Target: DUF5339 domain-containing protein, from Gammaproteobacteria: MKRTLLCLFLVWGISHSYAASTKDYVRAVERISDEYHQQSRDFLRSLNPQQQNLTAAQQVEFCGIVGRYVDQLYQATDKNRDALDFQLQKLTRQDIVDQVKSSKMMQLLQSKNVNCNL
Starting antibody Fv, each chain numbered sequentially: VH: EVQLEESGPELVRPGTSVKISCKASGYTFTEYVLGWVKQRPGHGFEWIGDILPILGFITNNEKFRGKAILTADTSSSTAYMQLSSLTSEDSAVYFCARDNLDIGGYDYWGQGTSVTVSS VL: DIVLTQAAFSNPVTLGASASISCRSSKSLGYLTIFNLLYWYLQKPGQSPQLLIYQVSYLASGAPDRFSGSGSGTDFTLRISRVEAEDVGVYYCAQRDGAKLTFGGGTKLEIK

Predicted structure:
Amino acid sequence: MKRTLLCLFLVWGISHSYAASTKDYVRAVERISDEYHQQSRDFLRSLNPQQQNLTAAQQVEFCGIVGRYVDQLYQATDKNRDALDFQLQKLTRQDIVDQVKSSKMMQLLQSKNVNCNL
Amino acid sequence: EVQLEESGPELVRPGTSVKISCKASGYTFTEYVLGWVKQRPGHGFEWIGDILPILGFITNNEKFRGKAILTADTSSSTAYMQLSSLTSEDSAVYFCARDNLDIGGYDYWGQGTSVTVSS
Amino acid sequence: DIVLTQAAFSNPVTLGASASISCRSSKSLGYLTIFNLLYWYLQKPGQSPQLLIYQVSYLASGAPDRFSGSGSGTDFTLRISRVEAEDVGVYYCAQRDGAKLTFGGGTKLEIK
Repeated sequence: MKRTLLCLFLVWGISHSYAASTKDYVRAVERISDEYHQQSRDFLRSLNPQQQNLTAAQQVEFCGIVGRYVDQLYQATDKNRDALDFQLQKLTRQDIVDQVKSSKMMQLLQSKNVNCNL
Repeated sequence: EVQLEESGPELVRPGTSVKISCKASGYTFTEYVLGWVKQRPGHGFEWIGDILPILGFITNNEKFRGKAILTADTSSSTAYMQLSSLTSEDSAVYFCARDNLDIGGYDYWGQGTSVTVSS
Repeated sequence: DIVLTQAAFSNPVTLGASASISCRSSKSLGYLTIFNLLYWYLQKPGQSPQLLIYQVSYLASGAPDRFSGSGSGTDFTLRISRVEAEDVGVYYCAQRDGAKLTFGGGTKLEIK
């Protein structure tokens, strides 16, 4: 019989404390960003080198990657909100969407009218 | 091992065109954006534009629309910038640089191509 | 458009001392450090630029750890601990807003 008591103690500690640190938030954001960049590189690697445009399916695939990125960033912000400085405490999901849309990759996609519903 | 090797210096006449090449090695050309930057003495750096070689996605500085045309050849891992209707204002060193999408900045630069437009 | 303002020269420093270089942006950057697209480049004499700092405060791969970046809002600083002779050159801040990349005018590091 496998013991899960250690995991329960960790969950209990986290569940009974709303205190989070700026370090925990920064680490979460960095991990989420790294995963997004890895998924974006994997997406580019999956394309045919001779391809002239993204297919509709490929656009849906990439927009799904971006949508998960936005959701993960917002969840991390919301989870750690009490530990953040005043400006970050007011960050909305739309603020995150706007920041992500300003990225180089999103601006390149917009140059060919590829837009994600985020 | 990432290297961006630009074509050699150009001495050209006003009103003509020039095409600068940037050959990439040491990384997968189709997975990174490549940008172009102009440097004139006393004027610092001006961003010209970026290209994603797979799919040919391009963003340009509006100032250089009609002046600079960016292209890429994925089979030779080479990017090109064509400058048209050359004037003395176009005399500069032109750099290609790799945009690392993970950090959003130019992490590797070519050696620069000097373009001199003689009157 | 964004304007990045730098003094043309640093305060002269002796070898081994610390130096600071300032950059002021006309536009406040993003809220999260990963979206605050402010960069520091060094161009040594006769060389191509090299990336030192990305996203305000992250040290670029291959940059010496005596370089550090800081700042928020519109005010940013590059710090160099223990300045070395090889650090001579022009330091540029750069900022990306959407697709557009803007460079500061550059600050020349002076050694006494």

All structures and outcomes described here are computed predictions; no assay has measured any of them.

### VH F57L + VL L32F

What happens when two nonpolar side chains are exchanged for others? VH Phe57, in CDR-H2, packs against target Leu108, Leu109 and Lys112. VL Leu32, in CDR-L1, touches target Tyr25 and Leu91.

Predicted affinity is essentially unchanged, and the starting design remains the reference. Leu57 keeps all three contacts, while Phe32 reaches further, adding target Val29, Leu73 and Ile96. Both sites probably accept the swap because the new side chains are also nonpolar.

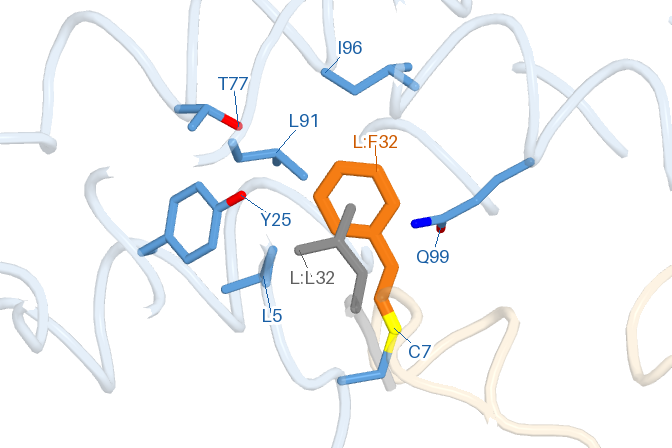
VL L32F with target Tyr25, Leu91 and Ile96 among the residues drawn; the old side chain is gray, the new one orange and the target blue. Only one of the repeated predictions is pictured each time, with dashes for its possible hydrogen bonds; the description keeps to bonds found in a majority of the models.

### VH D50G + VL G98P

Can CDR-H2 do without its acid at position 50? VH Asp50 forms a salt bridge with target Lys104. VL Gly98, in CDR-L3, only grazes target Ser102 and Gln107.

The variant is computed to be unfavorable, so the reference stays. Gly50 has no lasting target contact, Pro98 is as marginal as Gly98 was, and VL Arg96 loses its packing on Lys104. The missing negative charge opposite a lysine is a likely cause, though the pair was tested together.

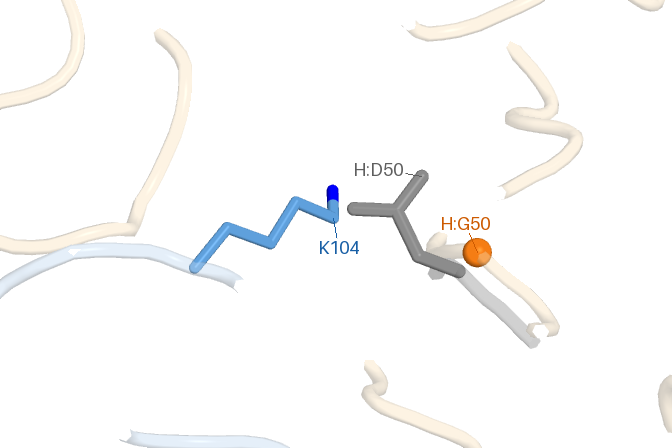
VH D50G with target Lys104.

### VH V33R + VH D50I

What if a positive charge enters at position 33 while the acid at 50 becomes nonpolar? VH Val33, in CDR-H1, lies at the edge of target Leu108; VH Asp50 pairs with target Lys104.

Predicted affinity decreases sharply, and the reference is kept. The model finds no reliable placement for this variant, so its new contacts cannot be read. Arg33 adds positive charge and Ile50 removes negative charge near a lysine, which plausibly hurts.

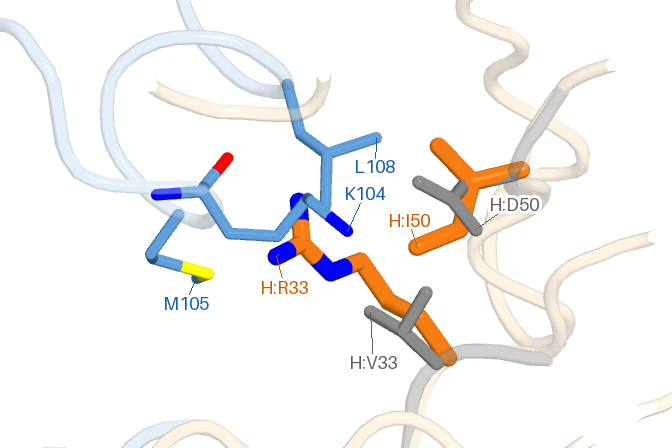
VH V33R and D50I, laid onto the earlier design's pose, with target Lys104, Met105 and Leu108.

### VH E31Q + VH D50Y

Can neutral side chains replace two acids? VH Glu31, in CDR-H1, forms a salt bridge with target Arg45, and VH Asp50 does the same with target Lys104.

This variant is computed to be strongly unfavorable; the reference does not change. Gln31 makes only slight contact with target Leu44 and Arg45. Tyr50 still packs on Lys104, but both salt bridges are gone. Losing two charge pairs at once probably matters, and the shares cannot be separated.

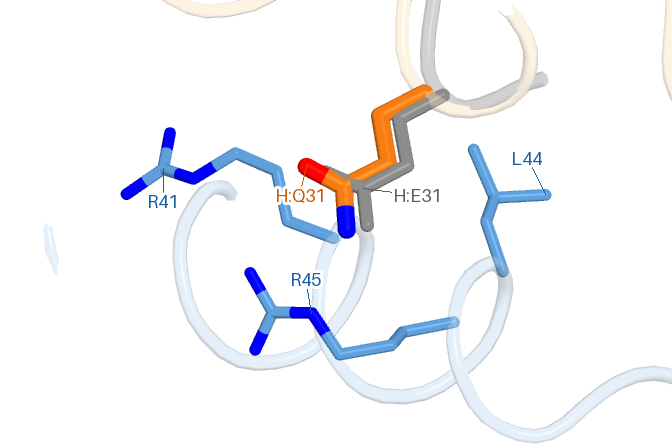
VH E31Q with target Arg41, Leu44 and Arg45.

### VH I54V + VH D102S

Is there room to trim one side chain and remove a charge from another? VH Ile54, in CDR-H2, packs on target Leu47 and Pro49. VH Asp102, in CDR-H3, packs on target His37 and forms a salt bridge with target Arg41.

Predicted affinity increases, and this variant becomes the reference. Val54 keeps Leu47; Ser102 keeps His37 and exchanges the salt bridge for a hydrogen bond to Arg41. Elsewhere, VH Thr74 gains contact with target Pro49 and VH Val33 with Lys104. The contacts do not show which mutation helps, or clearly why.

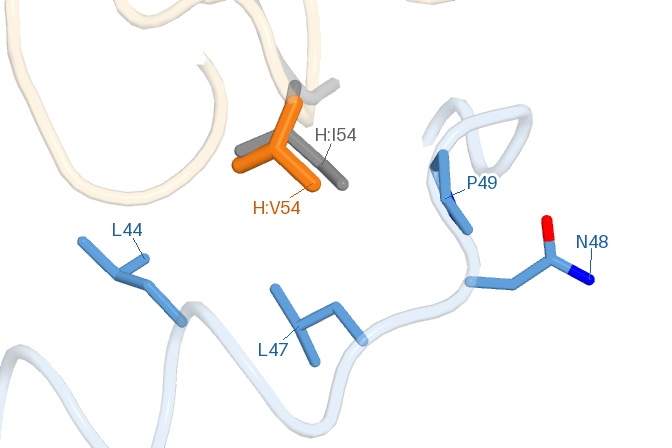
VH I54V with target Leu44, Leu47, Asn48 and Pro49.

### VH F57H + VL F35G

How much do two aromatic rings contribute? VH Phe57 packs on target Leu108, Leu109 and Lys112. VL Phe35, in CDR-L1, packs on target Leu73, Gln99 and Val100.

The answer is computed to be unfavorable, leaving the reference in place. His57 gains hydrogen bonds to the backbone of target Gln52 and Leu108 but packs only on Leu108. Gly35 just brushes Gln99. Lost nonpolar surface is a reasonable explanation, shared between two sites.

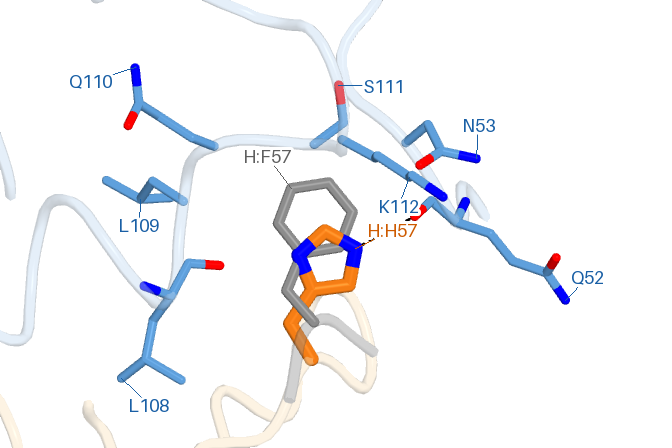
VH F57H with target Gln52, Asn53, Leu108, Leu109 and Lys112 among the residues drawn.

### VH F57Y + VL Y31D

What if the ring at 57 stays but gains a polar group, while another tyrosine becomes an acid? VH Phe57 packs on target Leu108, Leu109 and Lys112; VL Tyr31, in CDR-L1, packs on target Gln87.

Computed to be favorable, the variant becomes the new reference. Tyr57 keeps all three contacts and adds a hydrogen bond to target Asn53, a plausible benefit. Asp31 still packs on Gln87. The pose shifts as well, so credit cannot be assigned to either mutation.

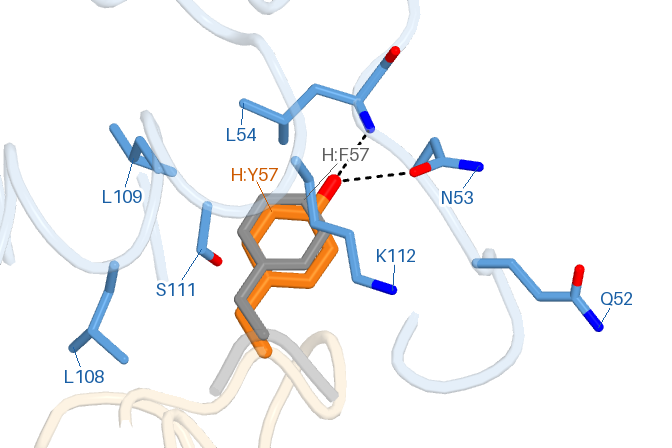
VH F57Y with target Asn53, Leu108, Leu109 and Lys112 among the residues drawn.

### VH D99N + VL T33P

Does CDR-H3 need a charge at position 99, or just a similar shape? VH Asp99 forms a salt bridge with target Lys104. VL Thr33, in CDR-L1, packs on target Gln99.

Predicted affinity decreases greatly, and the reference holds. With no dependable pose, the new contacts are unknown. Asn is close to Asp in size but uncharged, so a lost salt bridge may contribute; Pro33 may too.

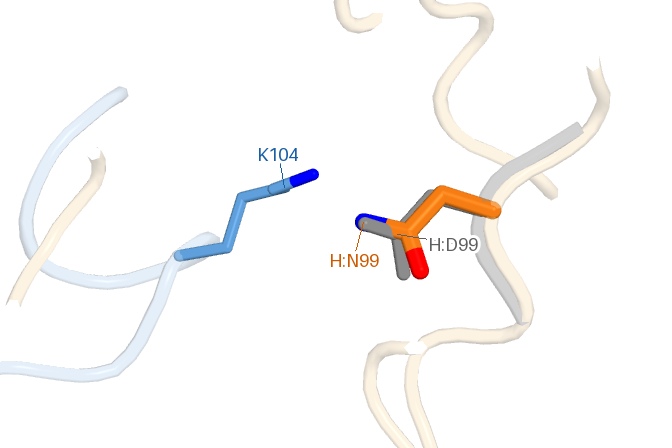
VH D99N, laid onto the earlier design's pose, with target Lys104.

### VH Y32R + VL Y58T

Can two tyrosines be given up? VH Tyr32, in CDR-H1, packs on target Arg41. VL Tyr58, in CDR-L2, packs on target Met1, Lys2, Arg3 and Glu30, and hydrogen-bonds to Glu30.

By a wide margin, the variant is computed to be unfavorable, and the reference survives. Again the model offers no trustworthy pose. Arg32 would place like charge near Arg41, and Thr58 is much smaller than Tyr; either could be to blame.

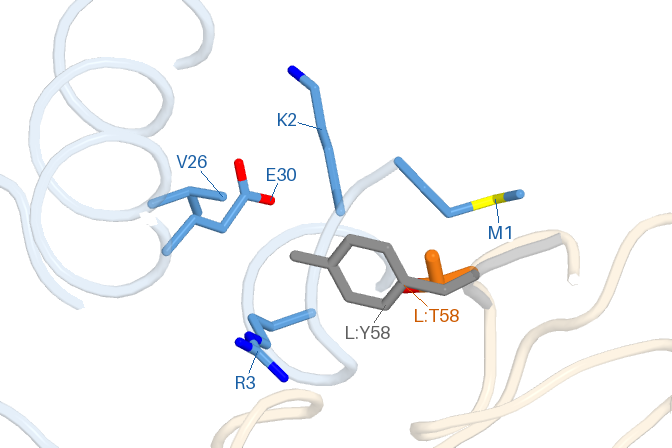
VL Y58T, laid onto the earlier design's pose, with target Met1, Lys2, Arg3, Val26 and Glu30.

### VH D99E + VL S57F

Will a longer acid serve at position 99? VH Asp99 pairs with target Lys104, while VL Ser57, in CDR-L2, makes only light contact with target Met1, Arg3 and Thr4.

Predicted affinity falls steeply, so the reference stands. Glu99 still packs on Lys104, but the salt bridge is no longer seen. Phe57 in VL packs on target Leu6, and VH Ser102 loses its hydrogen bond to Arg41. Side-chain length may matter at 99, though the bulky Phe clouds the comparison.

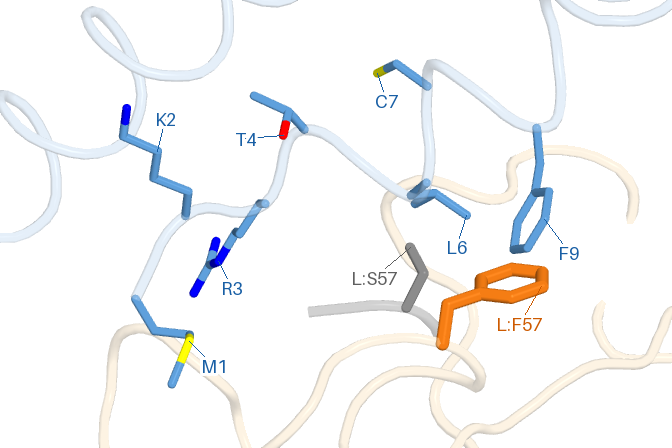
VL S57F with target Met1, Arg3, Thr4 and Leu6 among the residues drawn.

### VH D99G + VL Y58F

What if position 99 loses its side chain and VL Tyr58 loses only its hydroxyl? VH Asp99 holds target Lys104; VL Tyr58 packs on target Met1, Lys2, Arg3 and Glu30, with a hydrogen bond to Glu30.

The variant is computed to be highly unfavorable, and the reference carries on. The binder settles in a different pose, where Gly99 scarcely meets target Asn117 and Phe58 packs on target Asp71. Both mutations remove polar groups that held contacts, which may explain the change.

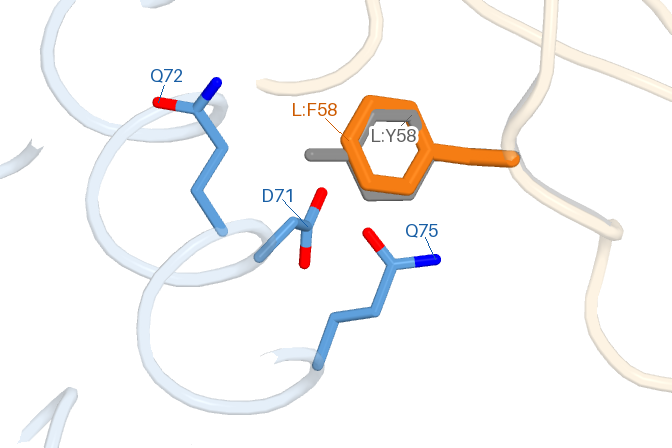
VL Y58F, with the old binder laid onto the new pose, and target Asp71, Gln72 and Gln75.

### VH T59L + VL D31L

Do these two positions prefer polar or nonpolar side chains? VH Thr59, in CDR-H2, packs on target Gln107 and Leu108. VL Asp31 packs on target Gln87.

Neither preference shows: predicted affinity is about the same, and the reference is retained. Leu59 keeps both contacts, and Leu31 moves from Gln87 to target Leu91. Small gains and losses elsewhere in CDR-L1 may roughly balance.

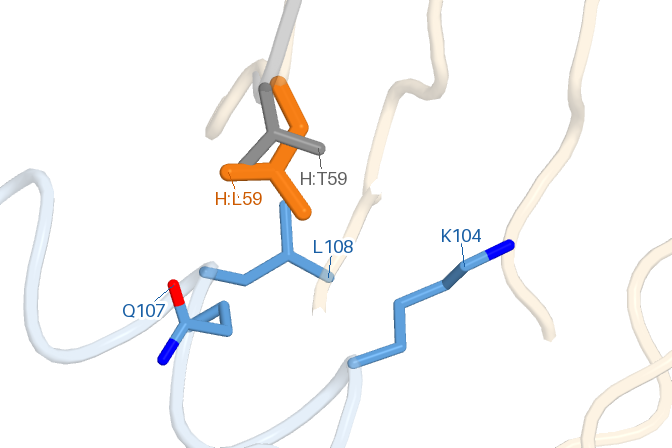
VH T59L with target Lys104, Gln107 and Leu108.

### VH E31V + VL F35Y

Can a nonpolar residue replace Glu31 while a hydroxyl is added at VL 35? VH Glu31 packs on target Arg41 and Arg45, with a salt bridge to Arg45. VL Phe35 packs on target Val29, Leu73 and Gln99.

Predicted affinity drops heavily, and the reference remains. Val31 still packs on both arginines and adds target Leu44, but cannot form a salt bridge. Tyr35 keeps only Gln99. The lost charge pair and the lost nonpolar packing are both plausible causes.

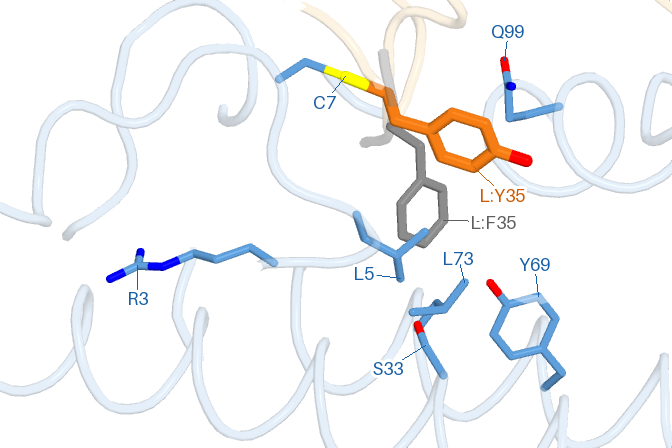
VL F35Y with target Leu73 and Gln99 among the residues drawn.

### VH V33Q + VL L32I

What does a polar side chain do at VH 33, alongside a reshaped one at VL 32? VH Val33 packs on target Leu108; VL Leu32 packs on target Lys90, Leu91 and Asp95.

This combination is computed to be unfavorable, and the reference is unchanged. Gln33 gains a hydrogen bond to target Lys104 but loses Leu108, and Ile32 keeps only Leu91. The pose shifts and VH Tyr57 loses Leu109, so reduced nonpolar packing is a likely factor.

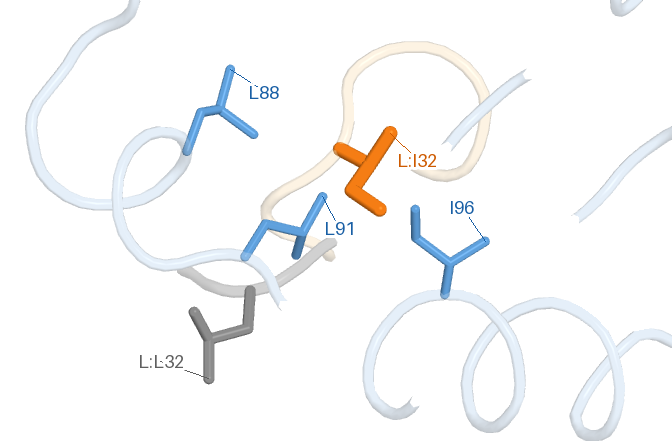
VL L32I, with the old binder laid onto the new pose, and target Leu88, Leu91 and Ile96.

### VH Y57W + VH D99W

Could larger aromatic rings do better at 57 and 99? VH Tyr57 packs on target Leu108, Leu109 and Lys112 and hydrogen-bonds to Asn53. VH Asp99 forms a salt bridge with target Lys104.

Predicted affinity decreases markedly, and the reference is not replaced. Trp57 keeps its packing, adds target Leu54, and hydrogen-bonds to the backbone of Gln52 instead of Asn53. Trp99 packs on Lys104 but carries no charge to pair with it, a probable weakness.

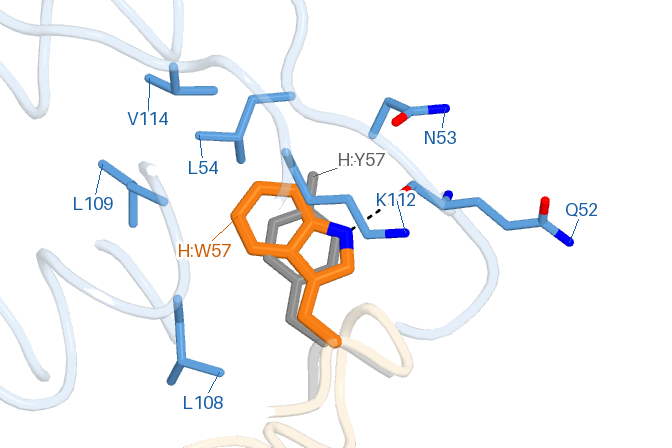
VH Y57W with target Gln52, Asn53, Leu54, Leu108, Leu109 and Lys112 among the residues drawn.

### Which design stands at the end?

The best is the reference carrying VH I54V + D102S + F57Y and VL Y31D, with higher predicted affinity than the start.

Final design: VH: EVQLEESGPELVRPGTSVKISCKASGYTFTEYVLGWVKQRPGHGFEWIGDILPVLGYITNNEKFRGKAILTADTSSSTAYMQLSSLTSEDSAVYFCARDNLSIGGYDYWGQGTSVTVSS VL: DIVLTQAAFSNPVTLGASASISCRSSKSLGDLTIFNLLYWYLQKPGQSPQLLIYQVSYLASGAPDRFSGSGSGTDFTLRISRVEAEDVGVYYCAQRDGAKLTFGGGTKLEIK

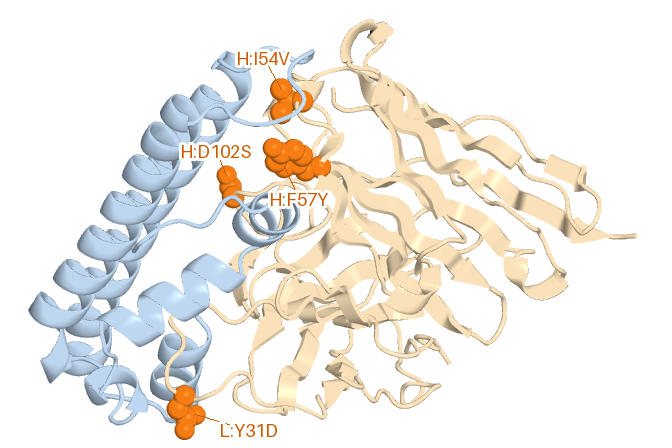
The whole final complex, with the target pale blue, the binder pale orange and the side chains that differ from the start as orange spheres.

### What does this target want from a binder?

The predictions favor acids facing its basic residues: VH Asp50 and Asp99 toward Lys104, and VH Glu31 toward Arg45. Every replacement tried at these positions belongs to an unfavorable variant, including Glu at 99, although each was tested with a partner. Not every charge is needed: Ser102 beside Arg41 is part of a favorable pair.

Around Leu108 and Leu109, they favor nonpolar contact. At VH 57, Leu is tolerated and Tyr appears in a favorable pair, while His and Trp appear in unfavorable ones. VH Val33 is best left small and nonpolar, since Arg and Gln both coincide with losses.

In VL, the safer course is to keep Phe35 and Tyr58, whose replacements all fall in unfavorable variants. Position 32 accepts Leu or Phe, with Ile in doubt. VL 31 and VH 59 look more permissive. The things to avoid are added positive charge near Lys104 or Arg41, and the loss of nonpolar packing. Because the mutations were paired, these remain tendencies rather than proven rules.